Designing a minibinder against a YcxB family protein

A tyrosine on one of the target's helices sits among the phenylalanines of the starting binder, offering both a ring to pack against and a hydroxyl for hydrogen bonding. The target is a YcxB family protein from Massilia, and the binder has 65 residues, with a leading loop and two helices. Every structure and binding outcome described here is computed, not measured.

Target sequence: MVFTVQYSLSEYSGFMWEHGGYLIRRRRLGALRTYLMLLKTTGSAALHFAAAGRGKLVYEFTVDDHGIVRSCSRGVTLIAWDDVIRIRRYRRGYLMVLKRGTLPIPYRCLGDAERSGMERYTETLKIAAQAGNDLTGVPA

Starting binder: QPPPFDYEEFFNHNMKALEKALDALDEALAASSDDDEDEIDKFFDAALDLWDSDMDEYWNRYKNQ

Predicted starting complex, target first:
Amino acid sequence: MVFTVQYSLSEYSGFMWEHGGYLIRRRRLGALRTYLMLLKTTGSAALHFAAAGRGKLVYEFTVDDHGIVRSCSRGVTLIAWDDVIRIRRYRRGYLMVLKRGTLPIPYRCLGDAERSGMERYTETLKIAAQAGNDLTGVPA
Amino acid sequence: QPPPFDYEEFFNHNMKALEKALDALDEALAASSDDDEDEIDKFFDAALDLWDSDMDEYWNRYKNQ
């Protein structure tokens, strides 16, 4: 499947808030410090996104069973499925978690066919992770 | 003129900067046997300063390209 990605401020801020929140909450800082850090970091990122000048990069993704090709005017990145740890579902889109980073993909950029394809990959990665975790527990 | 803004690169920088700040906080808390709230708040503020430093570095690189 092939689709184009370009972010809005609200999408970018939403990904920051949800994924940043996930990362912060795992550290058990308590509710107040968690909220303050999340507000600071999301607010900072959103302000820089809004202050960015002209011309935002547009990304083209080609996703199939062989891997992911992410291209833009600055270059092309090839991502093997072995590098994809999981795909998280957030309110504004998917977040592909890689060994070396993340790729946020807003639902707005996906038609029905692409959304169905992303759901299939999400479940495939979930099942593969569970199968790897269950190998020692499977009855003979 | 700054180049087109690479907001996927920026998002990844932000997540790495956040994890770095959180790791520094965890290391500071682990090295301290004191659970005094004032010490925790000092380490928390230092983590936020680390975040600010990483953001300033990224933004300066972006503007100077």
């Amino acid at each position: 499947m092939v689709f184009t990605v370009q972010y809005s401020l609200s999408e970018y801020s939403g990904f920051m808030w949800e994924h940043g929140g996930y990362l912060i909450r795992r550290r058990r800082l308590g509710a107040l410090r968690t909220y303050l850090m999340l507000l600071k970091t999301t607010g900072s990122a959103a302000l820089h996104f809004a202050a960015a000048g002209r011309g935002k990069l547009v990304y083209e993704f080609t996703v199939d069973d062989h891997g992911i090709v992410r291209s833009c005017s600055r270059g092309v990145t090839l991502i093997a499925w072995d590098d994809v740890i999981r795909i998280r579902r957030y309110r504004r889109g998917y977040l592909m978690v890689l060994k070396r980073g993340t790729l946020p993909i807003p639902y707005r950029c996906l038609g029905d066919a692409e959304r169905s394809g992303m759901e299939r990959y999400t479940e495939t990665l979930k099942i593969a992770a569970q199968a790897g975790n269950d190998l020692t527990g499977v009855p003979a | 003129q700054p180049p087109p803004f690479d907001y996927e690169e920026f998002f990844n920088h932000n997540m790495k900067a956040l994890e770095k700040a959180l790791d520094a906080l965890d290391e500071a808390l682990a090295a301290s046997s004191d659970d005094d709230e004032d010490e925790i708040d000092k380490f928390f503020d230092a983590a936020l300063d680390l975040w600010d430093s990483d953001m300033d570095e990224y933004w300066n690189r972006y503007k100077n390209q």

That tyrosine is the target's Y12. Replacements are always made in the binder, and each mutant is built on and compared with the current lead, which at first is the starting design.

Mutant 1. Changing F to H at position 5, M to S at position 15 and E to Q at position 19 gives a design predicted to bind more weakly. H5 loses the phenylalanine's packing on target A52 and its backbone hydrogen bonds to target G55 and L57. S15 and Q19 only graze the helix their predecessors rested against.

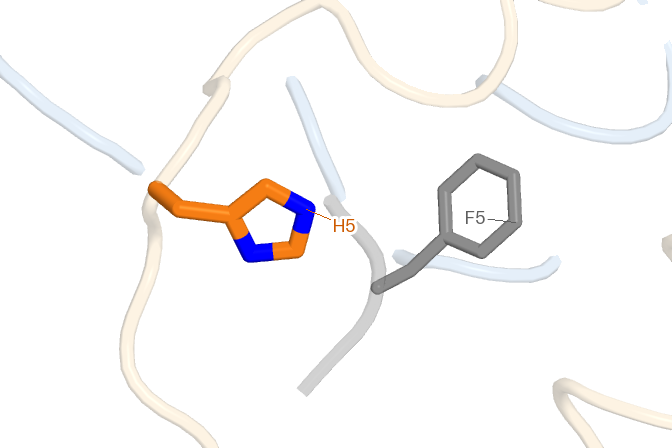
F to H at position 5, with the old binder laid onto the new pose, the old side chain gray and the new orange; target residues, blue elsewhere, are too distant to draw. Here and below, any dashes link polar atoms that lie close in one sampled model; the text follows the consensus of the predictions, so the two can differ.

Mutant 2. With F to L at position 10, D to E at position 23 and D to L at position 41, predicted binding is much weaker. L10 keeps target Y12 but no longer reaches A45 or H48, and the other two replacements give up salt bridges to target R27 and R33. Lost packing and lost charge pairing may both contribute.

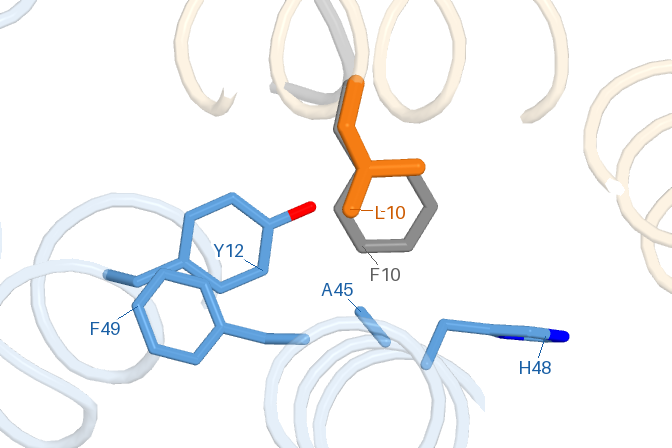
F to L at position 10, with target Y12, A45, H48 and F49.

Mutant 3. This mutant combines F to S at position 10, N to R at position 14 and L to W at position 22, and is predicted to bind far more weakly. Binder F10 and N14 both met target Y12, while L22 lay against target I24 and M37. The mutant cannot be placed reliably, so its contacts offer no explanation.

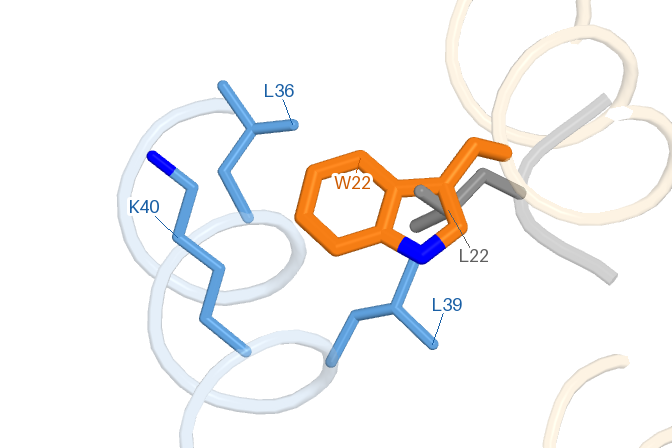
L to W at position 22, the old binder laid onto the new pose, with target L36, L39 and K40.

Mutant 4. Y to P at position 7, E to I at position 8 and L to I at position 18 together are predicted to tighten binding. P7 adds packing on target Y12 and L57 and a backbone hydrogen bond to Y12. I8 gives up a salt bridge to target R70 but reaches L103, and I18 settles against target I24 and T41. Nonpolar packing plausibly outweighs the lost polar bonds, including binder F5's backbone pair, though no replacement is tested alone. All three enter the current lead.

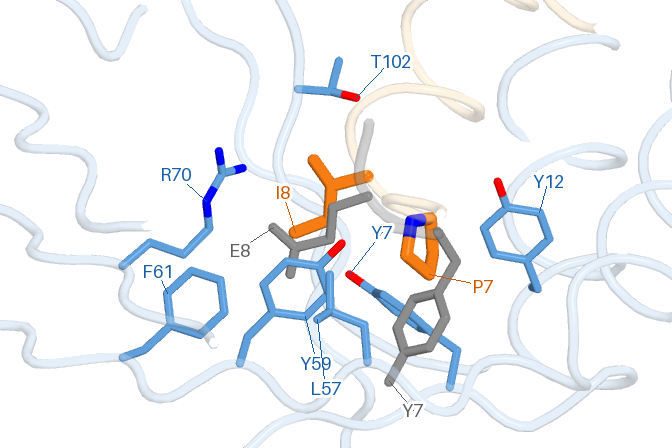
Y to P at position 7 and E to I at position 8, with target Y7, Y12, Y59 and R70.

Mutant 5. After N to Y at position 14, I to V at position 40 and L to N at position 48, the binder is expected to bind more weakly. Y14 gains packing and hydrogen bonds around target T41 and T42, and V40 still meets target R33. Polar N48 loses the leucine's hydrophobic contact with target M37, a possible source of the decline.

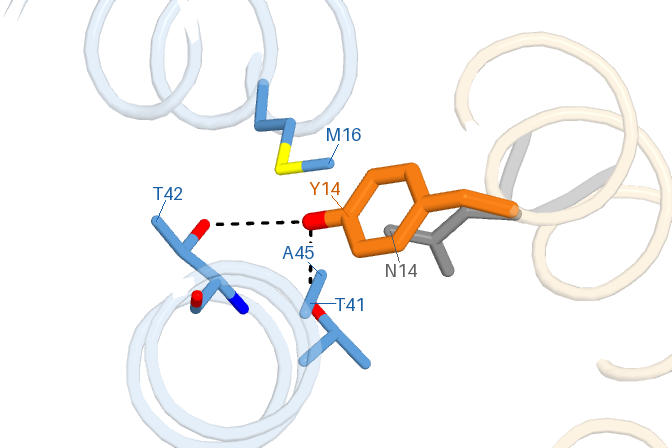
N to Y at position 14, with target M16, T41, T42 and A45.

Mutant 6. Here N to Y at position 14 joins W to F at position 51 and R to D at position 61, and the design is predicted to bind more tightly. Where asparagine bonded to the backbone of target T41, Y14 lies across target M16, S44, A45 and H48 and hydrogen-bonds to H48. F51 keeps target T41 and S44, while position 61 has no lasting contact before or after. Y14 also appears in mutant 5, so its effect seems to depend on its company. This mutant becomes the current lead.

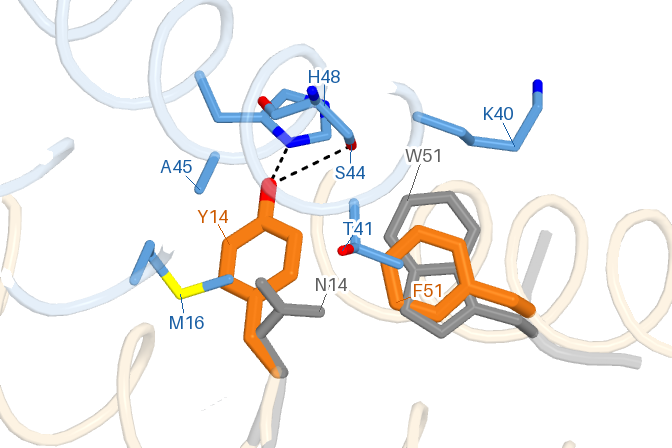
N to Y at position 14 and W to F at position 51, with target M16, T41, S44 and H48.

Mutant 7. I to Y at position 8, Y to V at position 14 and D to E at position 41 weaken predicted binding. The short V14 loses target S44 and H48. Y8 gains a hydrogen bond to target Y7 but drops the backbone bond to target Y59. E41 preserves its salt bridge, making the other two replacements likelier causes.

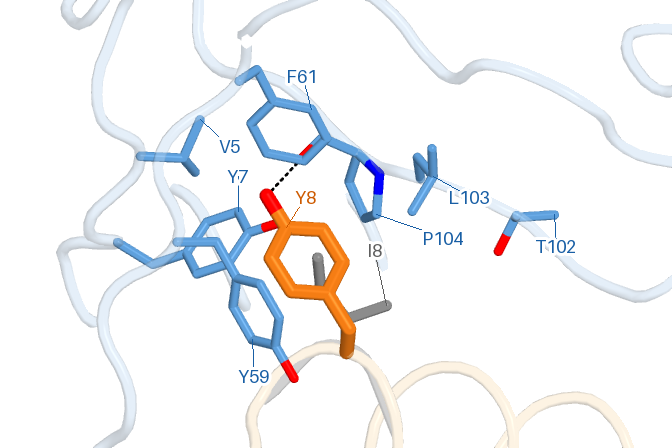
I to Y at position 8, with target Y7, Y59, F61 and L103.

Mutant 8. A binder carrying E to L at position 19, L to E at position 22 and F to L at position 44 is predicted to bind much more weakly. L19 still rests on target L23, but E22 loses target R27 and M37, and L44 loses target L29 and L36. A carboxylate is costly to remove from water and probably suits this largely hydrophobic patch poorly.

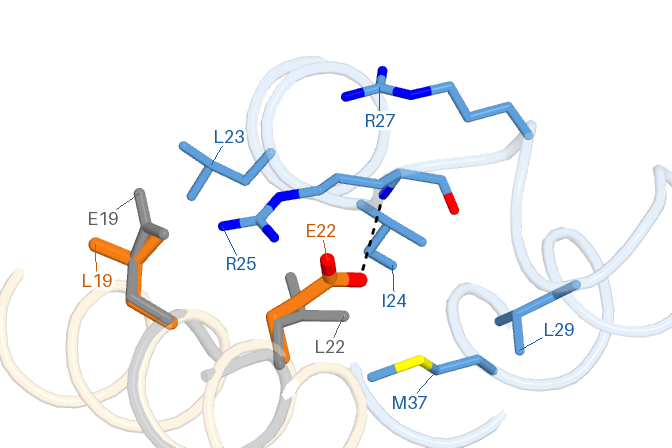
L to E at position 22 and E to L at position 19, with target L23, I24, R27 and M37.

Mutant 9. The replacements are P to M at position 7, Y to T at position 14 and F to E at position 44, and modelled binding is far weaker. M7 keeps most of proline's partners. T14, however, touches only target M16, and E44 loses target L29 and L36, suggesting that both aromatic rings supply useful surface.

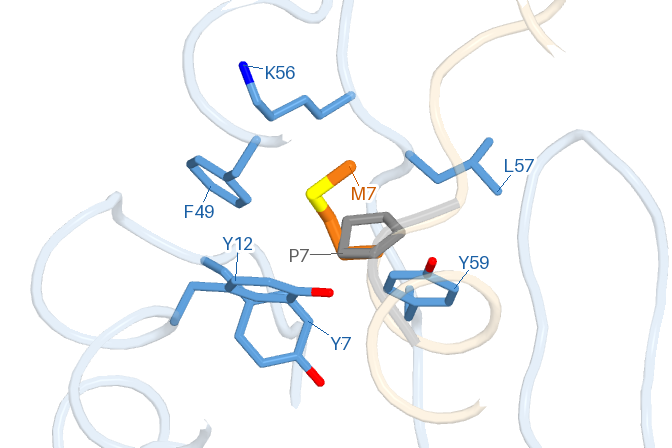
P to M at position 7, with target Y7, Y12, F49 and K56.

Mutant 10. M to L at position 15, D to E at position 23 and D to Y at position 52 leave predicted binding about the same. L15 keeps target H19 and L23, and Y52 meets target S44. Salt bridges from positions 23 and 52 to target R27 and K40 disappear, so they are either dispensable or compensated. The current lead stays.

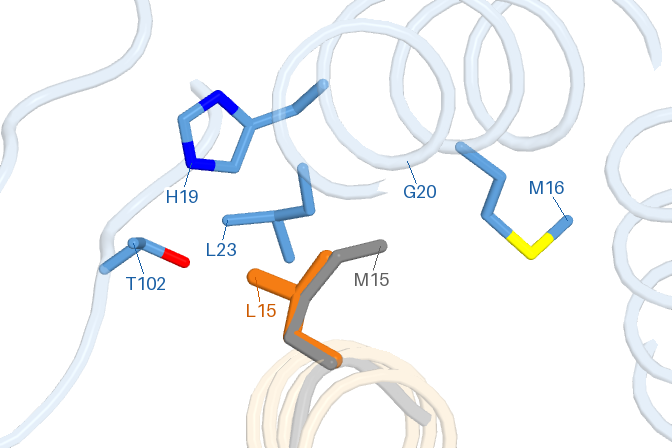
M to L at position 15, with target M16, H19, G20 and L23.

Mutant 11. With F to W at position 11, D to E at position 41 and M to R at position 55, the design is predicted to bind far more weakly. W11 retains all of phenylalanine's partners, and E41 its salt bridge. R55 brings a positive charge close to target K40, and binder F5 loses target G55 and K56. Repulsion or a shifted loop could be responsible.

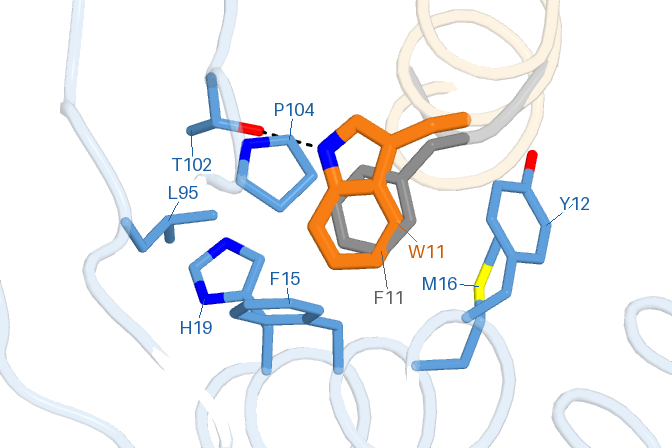
F to W at position 11, with target Y12, F15, L95 and P104.

Mutant 12. Changing D to N at position 6, N to T at position 12 and L to F at position 22 greatly weakens computed binding. N6 keeps its contacts and F22 adds target L29. T12 holds the backbone of target T102 but loses its other contacts with that residue, and binder F5 again slips from target G55. These modest changes explain the large drop only partly.

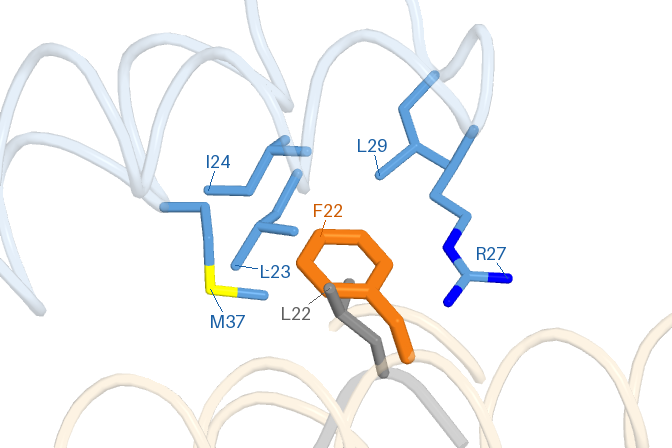
L to F at position 22, with target I24, R27, L29 and M37.

Mutant 13. This design has P to L at position 4, P to M at position 7 and E to W at position 9, and is predicted to bind much more weakly. L4 leaves target L57, M7 loses target Y7 and Y59, and W9 merely brushes target R100. Proline restricts the backbone, so removing two may loosen this segment, consistent with binder F5 also losing contacts.

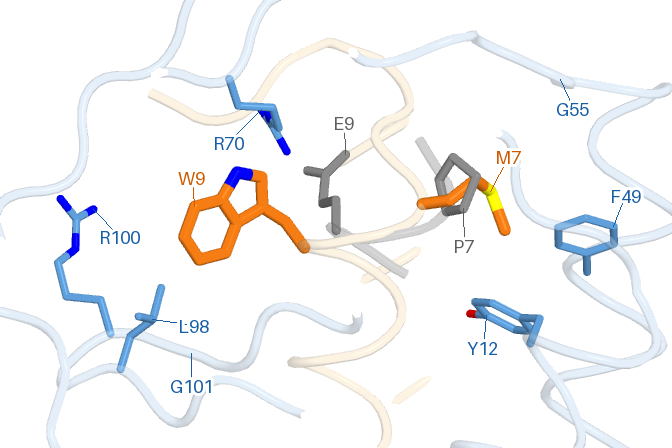
P to M at position 7 and E to W at position 9, with target Y12, F49 and R100.

Mutant 14. For E to W at position 9, F to N at position 44 and W to S at position 59, the prediction is far weaker binding. Small polar groups replace rings that covered target L29, R33, L36 and M37 at one end and H48 and A51 at the other. That loss is a plausible cause, but no dependable pose emerges to check it.

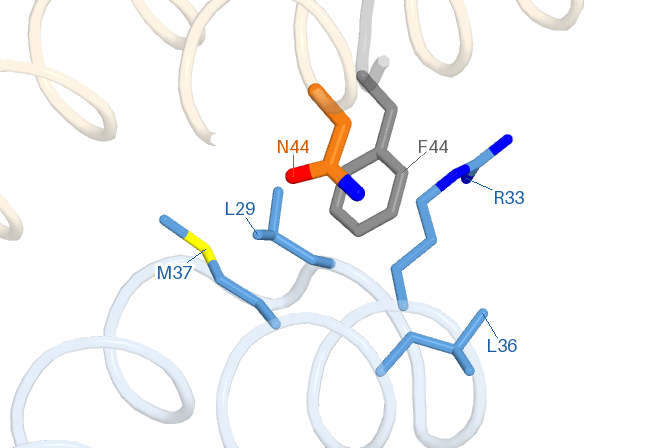
F to N at position 44, with target L29, R33, L36 and M37.

Mutant 15. E to Q at position 9, F to H at position 44 and F to V at position 51 yield a binder expected to bind much more weakly. H44 hydrogen-bonds to the backbone of target R33 but loses L29, L36 and M37. V51 scarcely reaches the target, and Q9 remains peripheral. The new bond apparently cannot repay the lost packing.

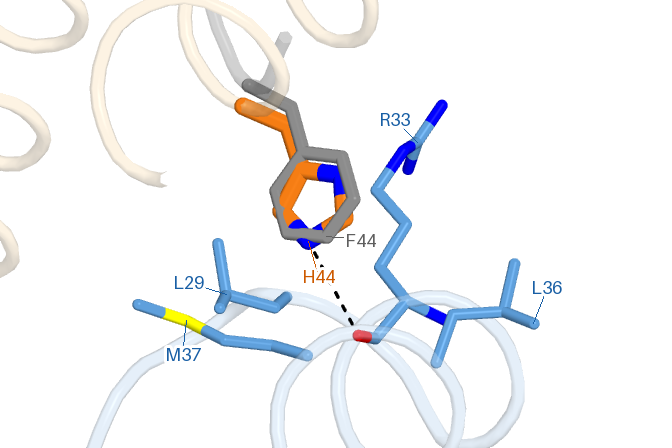
F to H at position 44, with target L29, R33, L36 and M37.

Mutant 16. Given M to L at position 15, E to D at position 37 and F to Y at position 44, the mutant is predicted to bind about as tightly as the current lead. L15 keeps most of methionine's contacts, and D37 still pairs with target R33. Y44 loses target L29 and L36 but packs against R33 and M37 and bonds to their backbones, perhaps an even trade. None is carried forward.

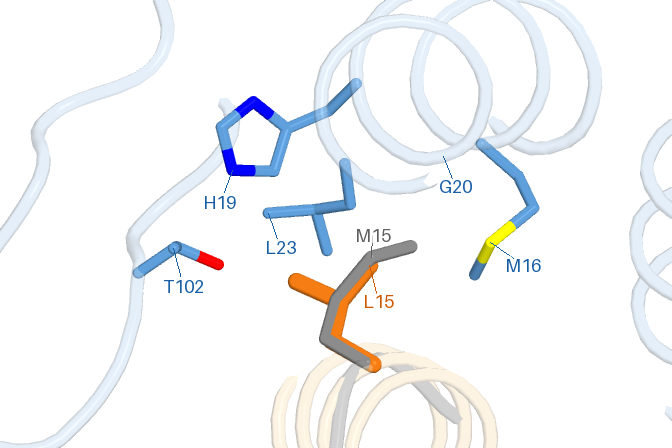
M to L at position 15, with target M16, H19 and L23.

Mutant 17. Introducing L to Y at position 25, I to Y at position 40 and M to S at position 55 makes predicted binding weaker. Y25 still meets target L29, but Y40 only skims target R33, and position 55 remains marginal. The distant binder F5 loses its backbone bonds, which may reflect a shift of the whole binder.

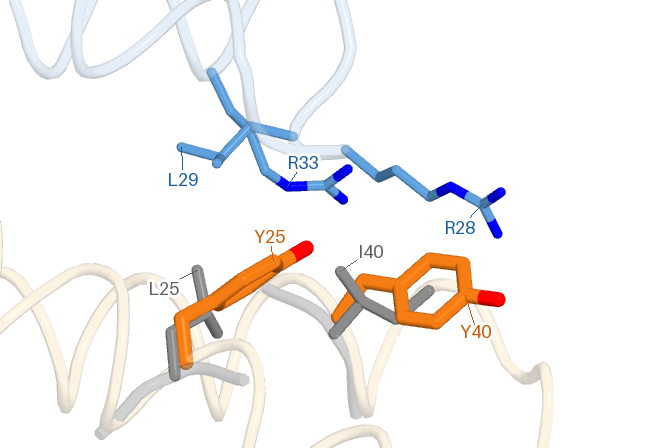
L to Y at position 25 and I to Y at position 40, with target R28, L29 and R33.

Mutant 18. With F to Q at position 5, F to M at position 11 and L to D at position 22, binding is predicted to be far weaker. Q5 loses phenylalanine's packing and backbone bonds, and M11 no longer reaches target H19 or L95. D22 abandons target I24, R27 and M37 for a salt bridge with R25, seemingly little return for three diminished hydrophobic anchors.

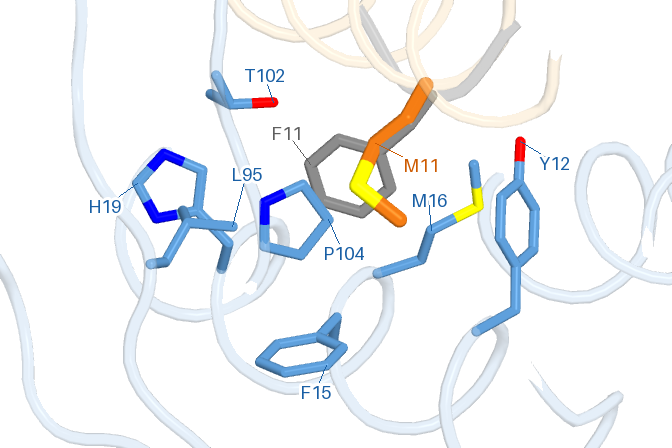
F to M at position 11, with target Y12, F15, H19 and L95.

Mutant 19. The combination of P to E at position 4, I to L at position 8 and F to Y at position 44 is predicted to bind much more weakly. L8 keeps isoleucine's partners, and Y44 is tolerated in mutant 16. E4 forms hydrogen bonds to target S73 and R74 while binder F5 loses those to target G55 and L57, so a displaced loop is one possible explanation.

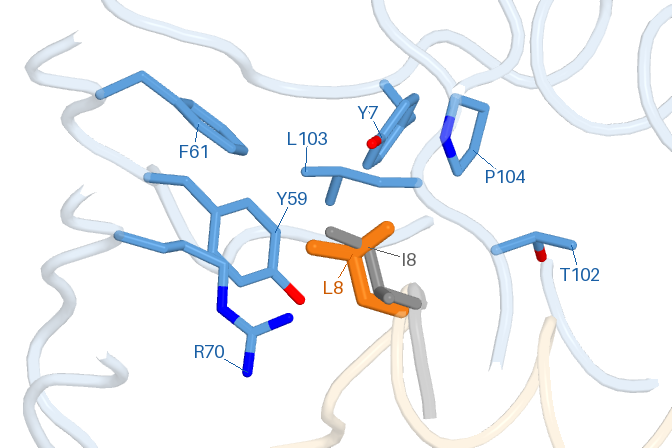
I to L at position 8, with target Y7, Y59, R70 and L103.

The best design overall is mutant 6, which carries P7, I8, Y14, I18, F51 and D61. Its interface is modelled with confidence, and it is predicted to bind far more tightly than the starting design.

Final binder: QPPPFDPIEFFNHYMKAIEKALDALDEALAASSDDDEDEIDKFFDAALDLFDSDMDEYWNDYKNQ

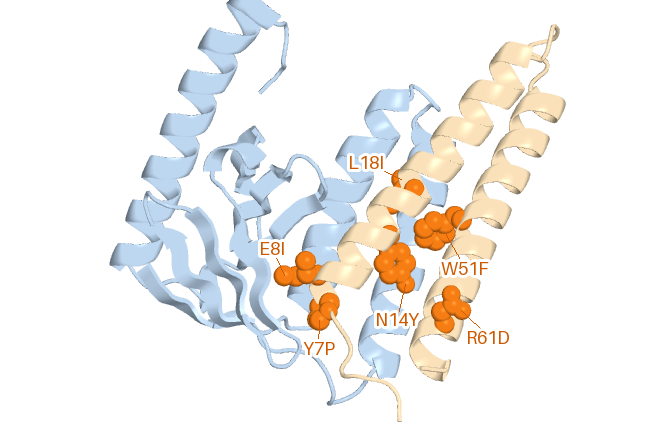
The final complex, with the target pale blue, the binder pale orange and side chains that differ from the start as orange spheres.

Because replacements come in groups, preferences at single positions are inferences. The predictions favor a leading segment with prolines at binder positions 4 and 7, F5 against target F49 and A52, and I8 beside target Y59 and L103. F5's backbone bonds vanish in many mutants with weaker predicted binding, although mutant 4 improves without them. Along the first helix, they favor F11 among target Y12, F15 and L95, N12 bonding to target T102, Y14 reaching target H48, methionine or leucine at position 15, and aliphatic I18 and L22 against target I24.

On the second helix, the predictions favor a large ring at position 44, phenylalanine or in one setting tyrosine, along with F51 over target T41 and S44, L48 on target M37, and acidic residues near target R33. They argue against charged or small polar side chains at binder positions 22 and 44, against shrinking the aromatic anchors, and against positive charge beside target K40.